Client: The target is a proline hydroxylase from Gammaproteobacteria, possibly just one domain: MSFGLLVPKLKTLYGKKMYVGLSRVVIPGVTFLAHHDIFAKDAPDSFKAKSLQAQFAANVYLSMPSEGGALQIWKDELSTEEFDAMRGDSYGIEPYLLGEPALEIRPEIGDLLIFNSRCMHSVTAGVDDLRLSLSCFIGYCGTENLLSFWS

My starting nanobody is: QVQLQESGGGSVQAGGSLKLSCAASGRTDTIKTVGWFRQAPGQDREFVATINNQLIMEYADSVKGRFTISRDNAKNTGYLQMNSLKPEDTAVYYCAADKKAFVYPNGEWDYWGQGTQVTVSS

A model of the two together, with the target as the first chain:
Amino acid sequence: MSFGLLVPKLKTLYGKKMYVGLSRVVIPGVTFLAHHDIFAKDAPDSFKAKSLQAQFAANVYLSMPSEGGALQIWKDELSTEEFDAMRGDSYGIEPYLLGEPALEIRPEIGDLLIFNSRCMHSVTAGVDDLRLSLSCFIGYCGTENLLSFWS
Amino acid sequence: QVQLQESGGGSVQAGGSLKLSCAASGRTDTIKTVGWFRQAPGQDREFVATINNQLIMEYADSVKGRFTISRDNAKNTGYLQMNSLKPEDTAVYYCAADKKAFVYPNGEWDYWGQGTQVTVSS
């Protein structure tokens, strides 16, 4: 009998081995527009898309600018249709179009942030140095299943 | 529409360096994101790095600190500088490009090159 405990393990997605861990580099002056991360948009026919109950981003921050680079999160979990309608031809939505974020966090180097990545989120522009993060996604498919990790 | 051609592949000893190039032609004004992927024999294709038109860069954990992606928009060319190469880096390397400024590494990409072989011997 397997435990109901969550045990992290590299998972195969789409019948393929998925990479876990992604380094992101954002240069000064660049806003990372508001967006969401929805696994089903990338793999709509997969078993995982059908079974996934929650999706989180897990980020560790390795470099931060002296000002800016804050993560903004809205409560809104926009549908694919709502998001696509608002962003038009852009990859994301200008943050001011979503109103005030519910939460704004400027992480310190070495912080781990875990948040619901299906909620709209953005990163404010930094002023003087790179914003470097190491990230992956965490998928929850119920207490009977192992956690999924991917990038 | 858009054609991508990789170059710069070859054979090197472990610890060596190579620089790959991806020359784009055709409707290159529509390209916002360039990426590199690789596929070893008997393996699925895997993400290596991406860079978009705002110079937001993403790297697979396995290549972080060793590989650097860059682009020269005037030449419509993307680059992958590969340092401290290991035998595990042996693969066919593919350039990819997309019309969107943000593309999930494991998503569908609009355009693909033919691939260039990189072989790292111990």

Which site are we discussing?

Consultant: A patch of strands, helices and loops that includes target S23–V25, D42 and Y91. Numbering is sequential along each chain, with no antibody scheme. All structures and binding outcomes here are computed, and none is measured experimentally.

Client: What does I56D/E58M/N106F do to binding?

Consultant: It is predicted to weaken it. Neither the start nor this variant docks convincingly, so contacts cannot explain these CDR2 and CDR3 swaps.

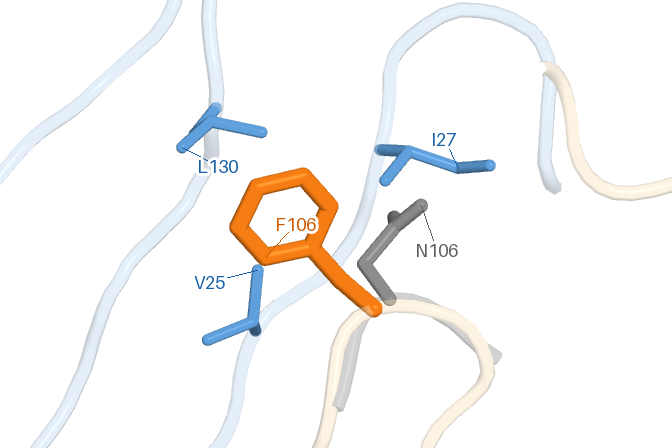
N106F near target V25, I27 and L130, with the old binder overlaid, the old side chain gray, the new one orange and target residues blue. The close-ups each come from a single predicted structure, whose polar contacts are dashed; the discussion ignores those that don't recur across predictions.

Client: Could I56F/P105L/N106K boost affinity?

Consultant: No, the prediction is weaker binding. These swaps in the same two loops also leave the placement uncertain, so the start remains the parent sequence.

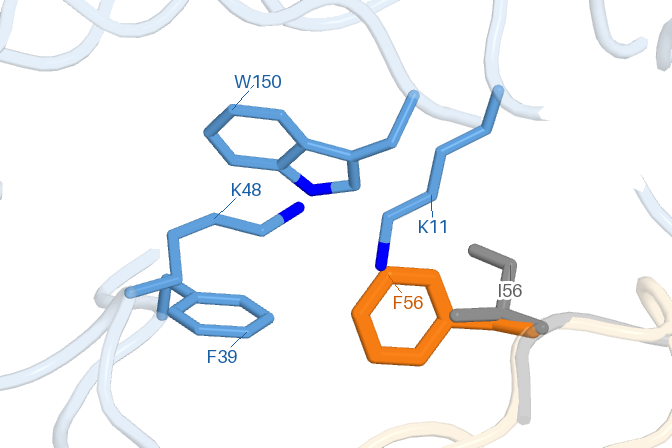
I56F near target K11, F39, K48 and W150, with the old binder overlaid.

Client: How does Y104N/G107Y compare with the parent sequence?

Consultant: It is predicted to bind more tightly and becomes the parent sequence. A credible pose emerges. In CDR3, N104 hydrogen-bonds to the target's S151 backbone, while Y107 lies against target L13 and D42, hydrogen-bonding to the latter. Both polar side chains plausibly help anchor the loop.

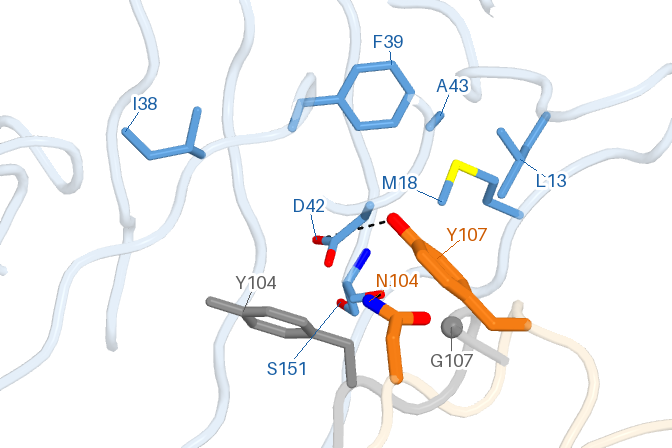
Y104N/G107Y with target L13, D42 and S151.

Client: What does Y59P/F102I/Y107R do?

Consultant: Predicted binding falls sharply, and the pose becomes unreliable. Three aromatic rings go at once: CDR2's Y59 from target V25, and CDR3's F102 from target F32 and Y91 and Y107 from target L13 and D42. Proline might also disrupt Y59's backbone pairing with target S23, but no swap can be singled out.

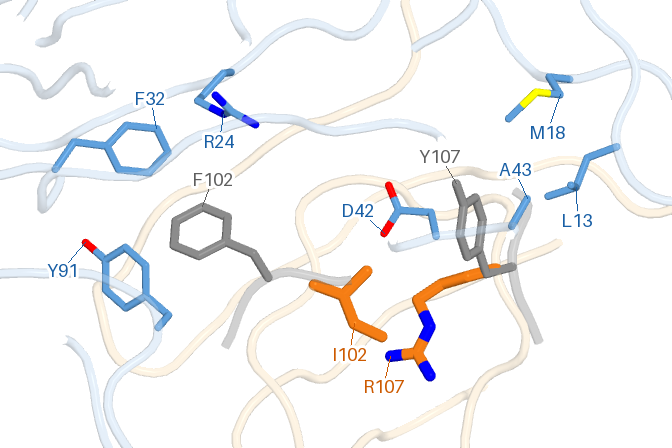
Y107R and F102I overlaid on the earlier pose, near target L13, F32, D42 and Y91.

Client: Could P105L improve binding?

Consultant: Yes, it is predicted to, and it carries forward. This CDR3 position trades target L22 for Y19 and S151, and binder N104 gains a hydrogen bond to target D42. Binder D61 replaces R45 and E46 in bonding to target Y19. Removing proline may let the loop settle better.

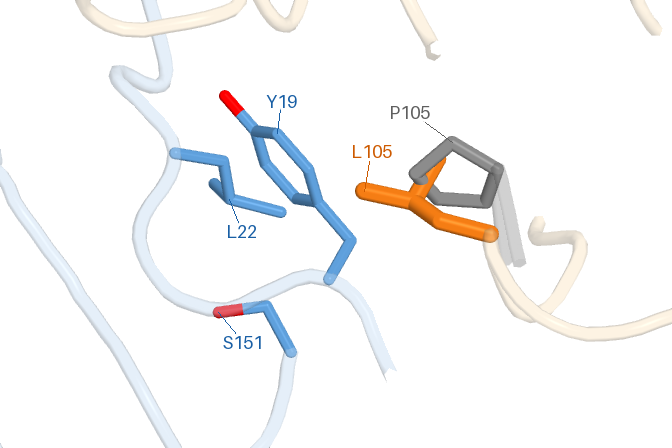
P105L with target Y19, L22 and S151.

Client: Describe how N53T compares.

Consultant: Modelled binding is about equal, so the parent sequence stays. Neither residue at this CDR2 position consistently touches the target, though binder D61 loses its bond to target Y19.

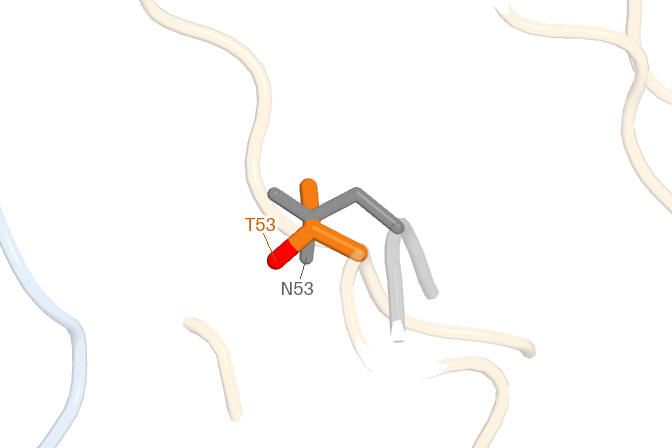
N53T, with no target residue near enough to draw.

Client: What does M57A/N104D do?

Consultant: It greatly weakens predicted binding, leaving no dependable pose. CDR2's M57 pairs backbones with target V25 and rests against it; alanine offers less surface. Aspartate at 104 could repel target D42, which asparagine hydrogen-bonds to. Either could be responsible.

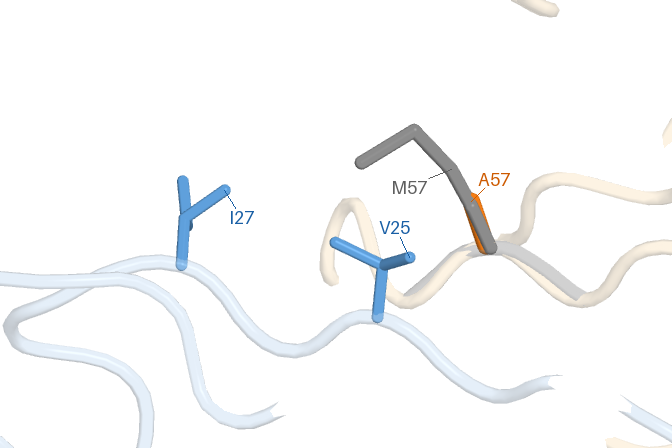
M57A with target V25 and I27.

Client: Could F102K raise affinity?

Consultant: No, predicted binding stays level, and the swap is dropped. Phenylalanine sits against target F32 and Y91, whereas lysine only grazes Y91, suggesting the ring is dispensable.

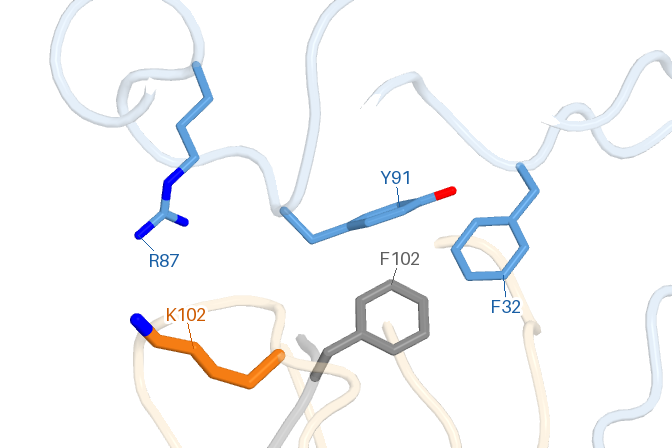
F102K with target F32, R87 and Y91.

Client: How does N53T/A101P compare?

Consultant: It is expected to bind much like the parent sequence, which stays. In CDR3, proline leans on target Y91 as alanine does. T53 still makes no lasting contact, and binder I56 loses touch with target V30.

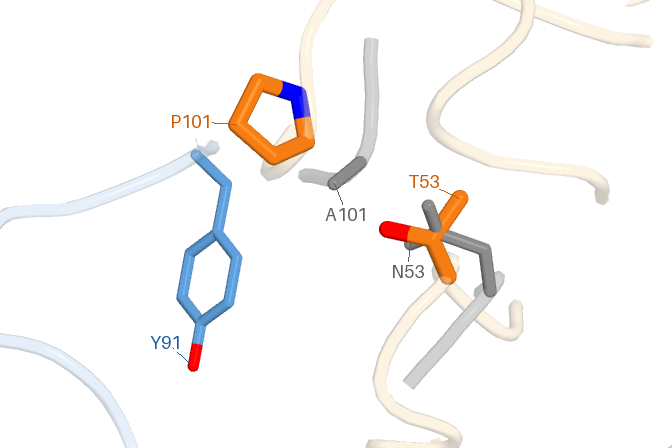
A101P and N53T with target Y91.

Client: What does E58D/F102L do?

Consultant: It strengthens predicted binding, and both swaps carry forward. CDR2's shorter D58 preserves the salt bridge to target R24 and contact with L22. L102 keeps target F32 and Y91 and adds H35. The fit may be snugger, although binder I56 loses target V30 and binder D61 loses target Y19. Neither swap earns sole credit.

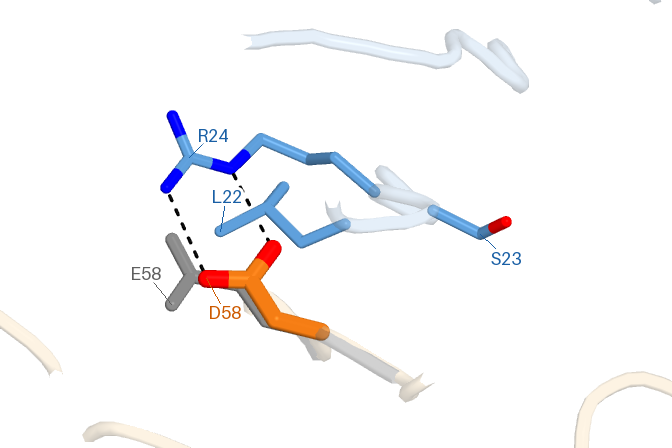
E58D with target L22, S23 and R24.

Client: Could Y59S/N104S boost binding?

Consultant: No, it is predicted to reduce it. S59 keeps the backbone pairing with target S23 but loses contact with V25. S104 still touches target D42, without the hydrogen bond. Both serines may simply be too short.

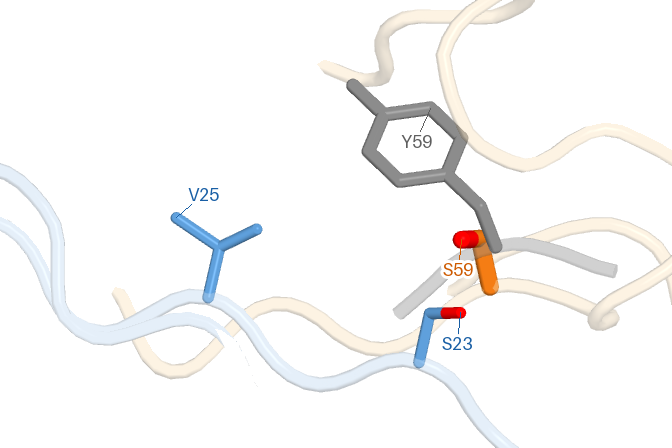
Y59S with target S23 and V25.

Client: Describe how N53T/A101P/L102K compares.

Consultant: It binds more tightly in the predictions and becomes the parent sequence. K102 leaves target F32, H35 and Y91 for a salt bridge with D42. P101 stays against target Y91, which T53 now brushes. Lysine alone and the other two together are neutral in the earlier parent sequence, so the gain may depend on combining them, or on D58.

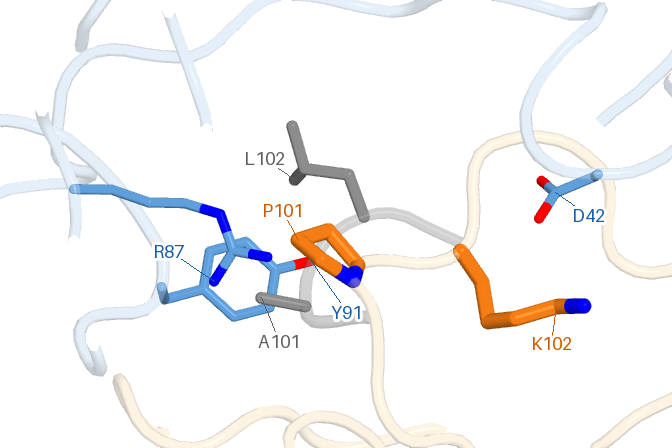
L102K and A101P near target D42, R87 and Y91, with the old binder overlaid.

Client: What does N52Y do?

Consultant: Predicted binding drops steeply, with no trustworthy pose. CDR2's N52 nestles against target Y91 and hydrogen-bonds to it. A bulky ring probably cannot fit that arrangement.

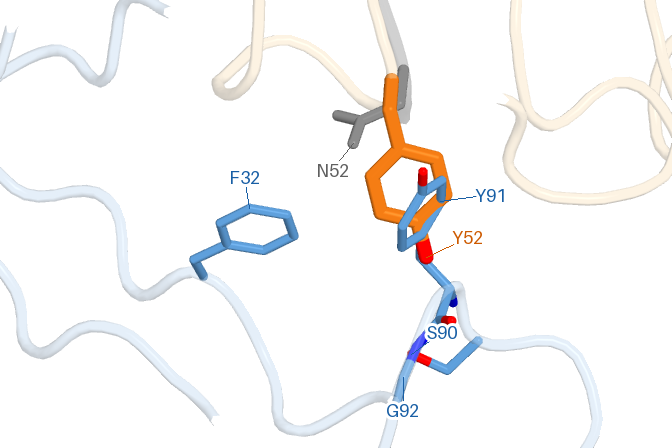
N52Y overlaid on the earlier pose, near target F32, S90 and Y91.

Client: Could N106G improve affinity?

Consultant: No, computed binding holds steady, and N106 stays. This CDR3 asparagine touches target M18 and Y19 and hydrogen-bonds to the Y19 and S151 backbones; glycine merely skims Y19. New contacts may compensate: binder F37 and R45 reach target Y19, and binder K32 meets target D89.

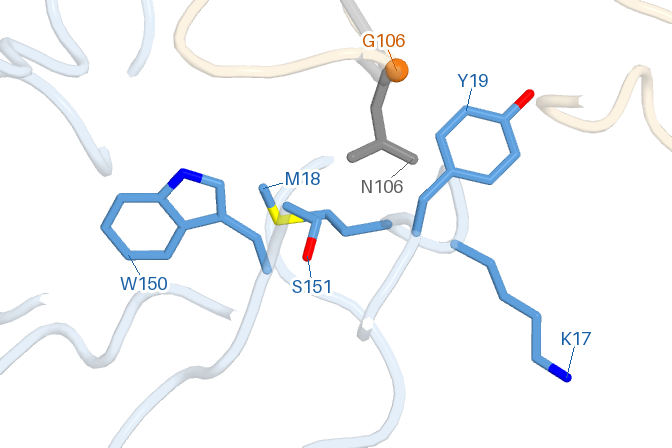
N106G with target M18, Y19 and S151.

Client: How does Y59G compare?

Consultant: It is predicted to bind far more weakly, and its placement becomes uncertain. Glycine removes the ring covering target V25, and its flexibility may loosen the pairing with target S23, which survives with serine.

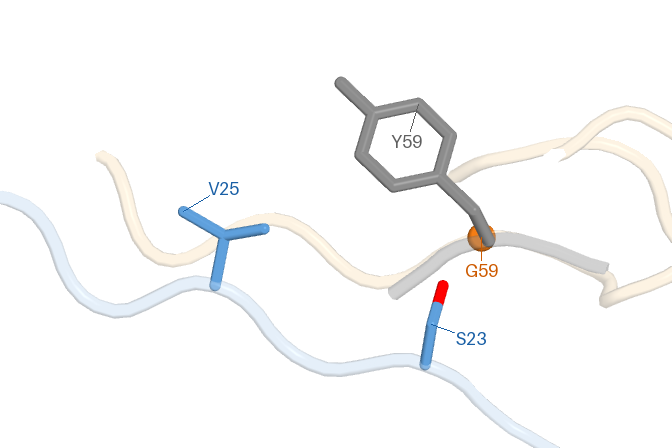
Y59G with target S23 and V25.

Client: Which design is best overall?

Consultant: The one carrying N53T/E58D/A101P/F102K/Y104N/P105L/G107Y, predicted to bind far better than the start, with a confident interface: QVQLQESGGGSVQAGGSLKLSCAASGRTDTIKTVGWFRQAPGQDREFVATINTQLIMDYADSVKGRFTISRDNAKNTGYLQMNSLKPEDTAVYYCAADKKPKVNLNYEWDYWGQGTQVTVSS

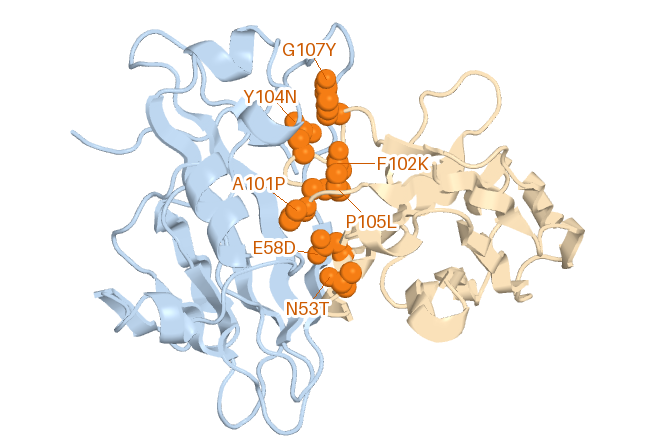
The final complex, with the target pale blue, the binder pale orange and side chains differing from the start as orange spheres.

Client: What does this target want from a binder?

Consultant: The predictions favor a CDR2 that pairs with the target's S23–V25 strand through M57 and Y59, with substantial side chains covering V25 and an acid at 58 facing target R24. Beside target Y91, they favor small, polar N52.

In CDR3, they favor hydrogen-bonding and positive groups around target D42, supplied by N104, K100 and K102. V103 contributes hydrophobic contact with target I38 and F137, leucine is preferred to proline at 105 beside target S151, and Y107 covers target Y14 and D42–P44. Binder positions 53, 102 and 106 tolerate some change.

The clearest things to avoid are tyrosine at 52 and glycine at 59. Proline or serine at 59, alanine at 57, aspartate or serine at 104 and arginine at 107 are also suspect, though each appears only alongside other swaps.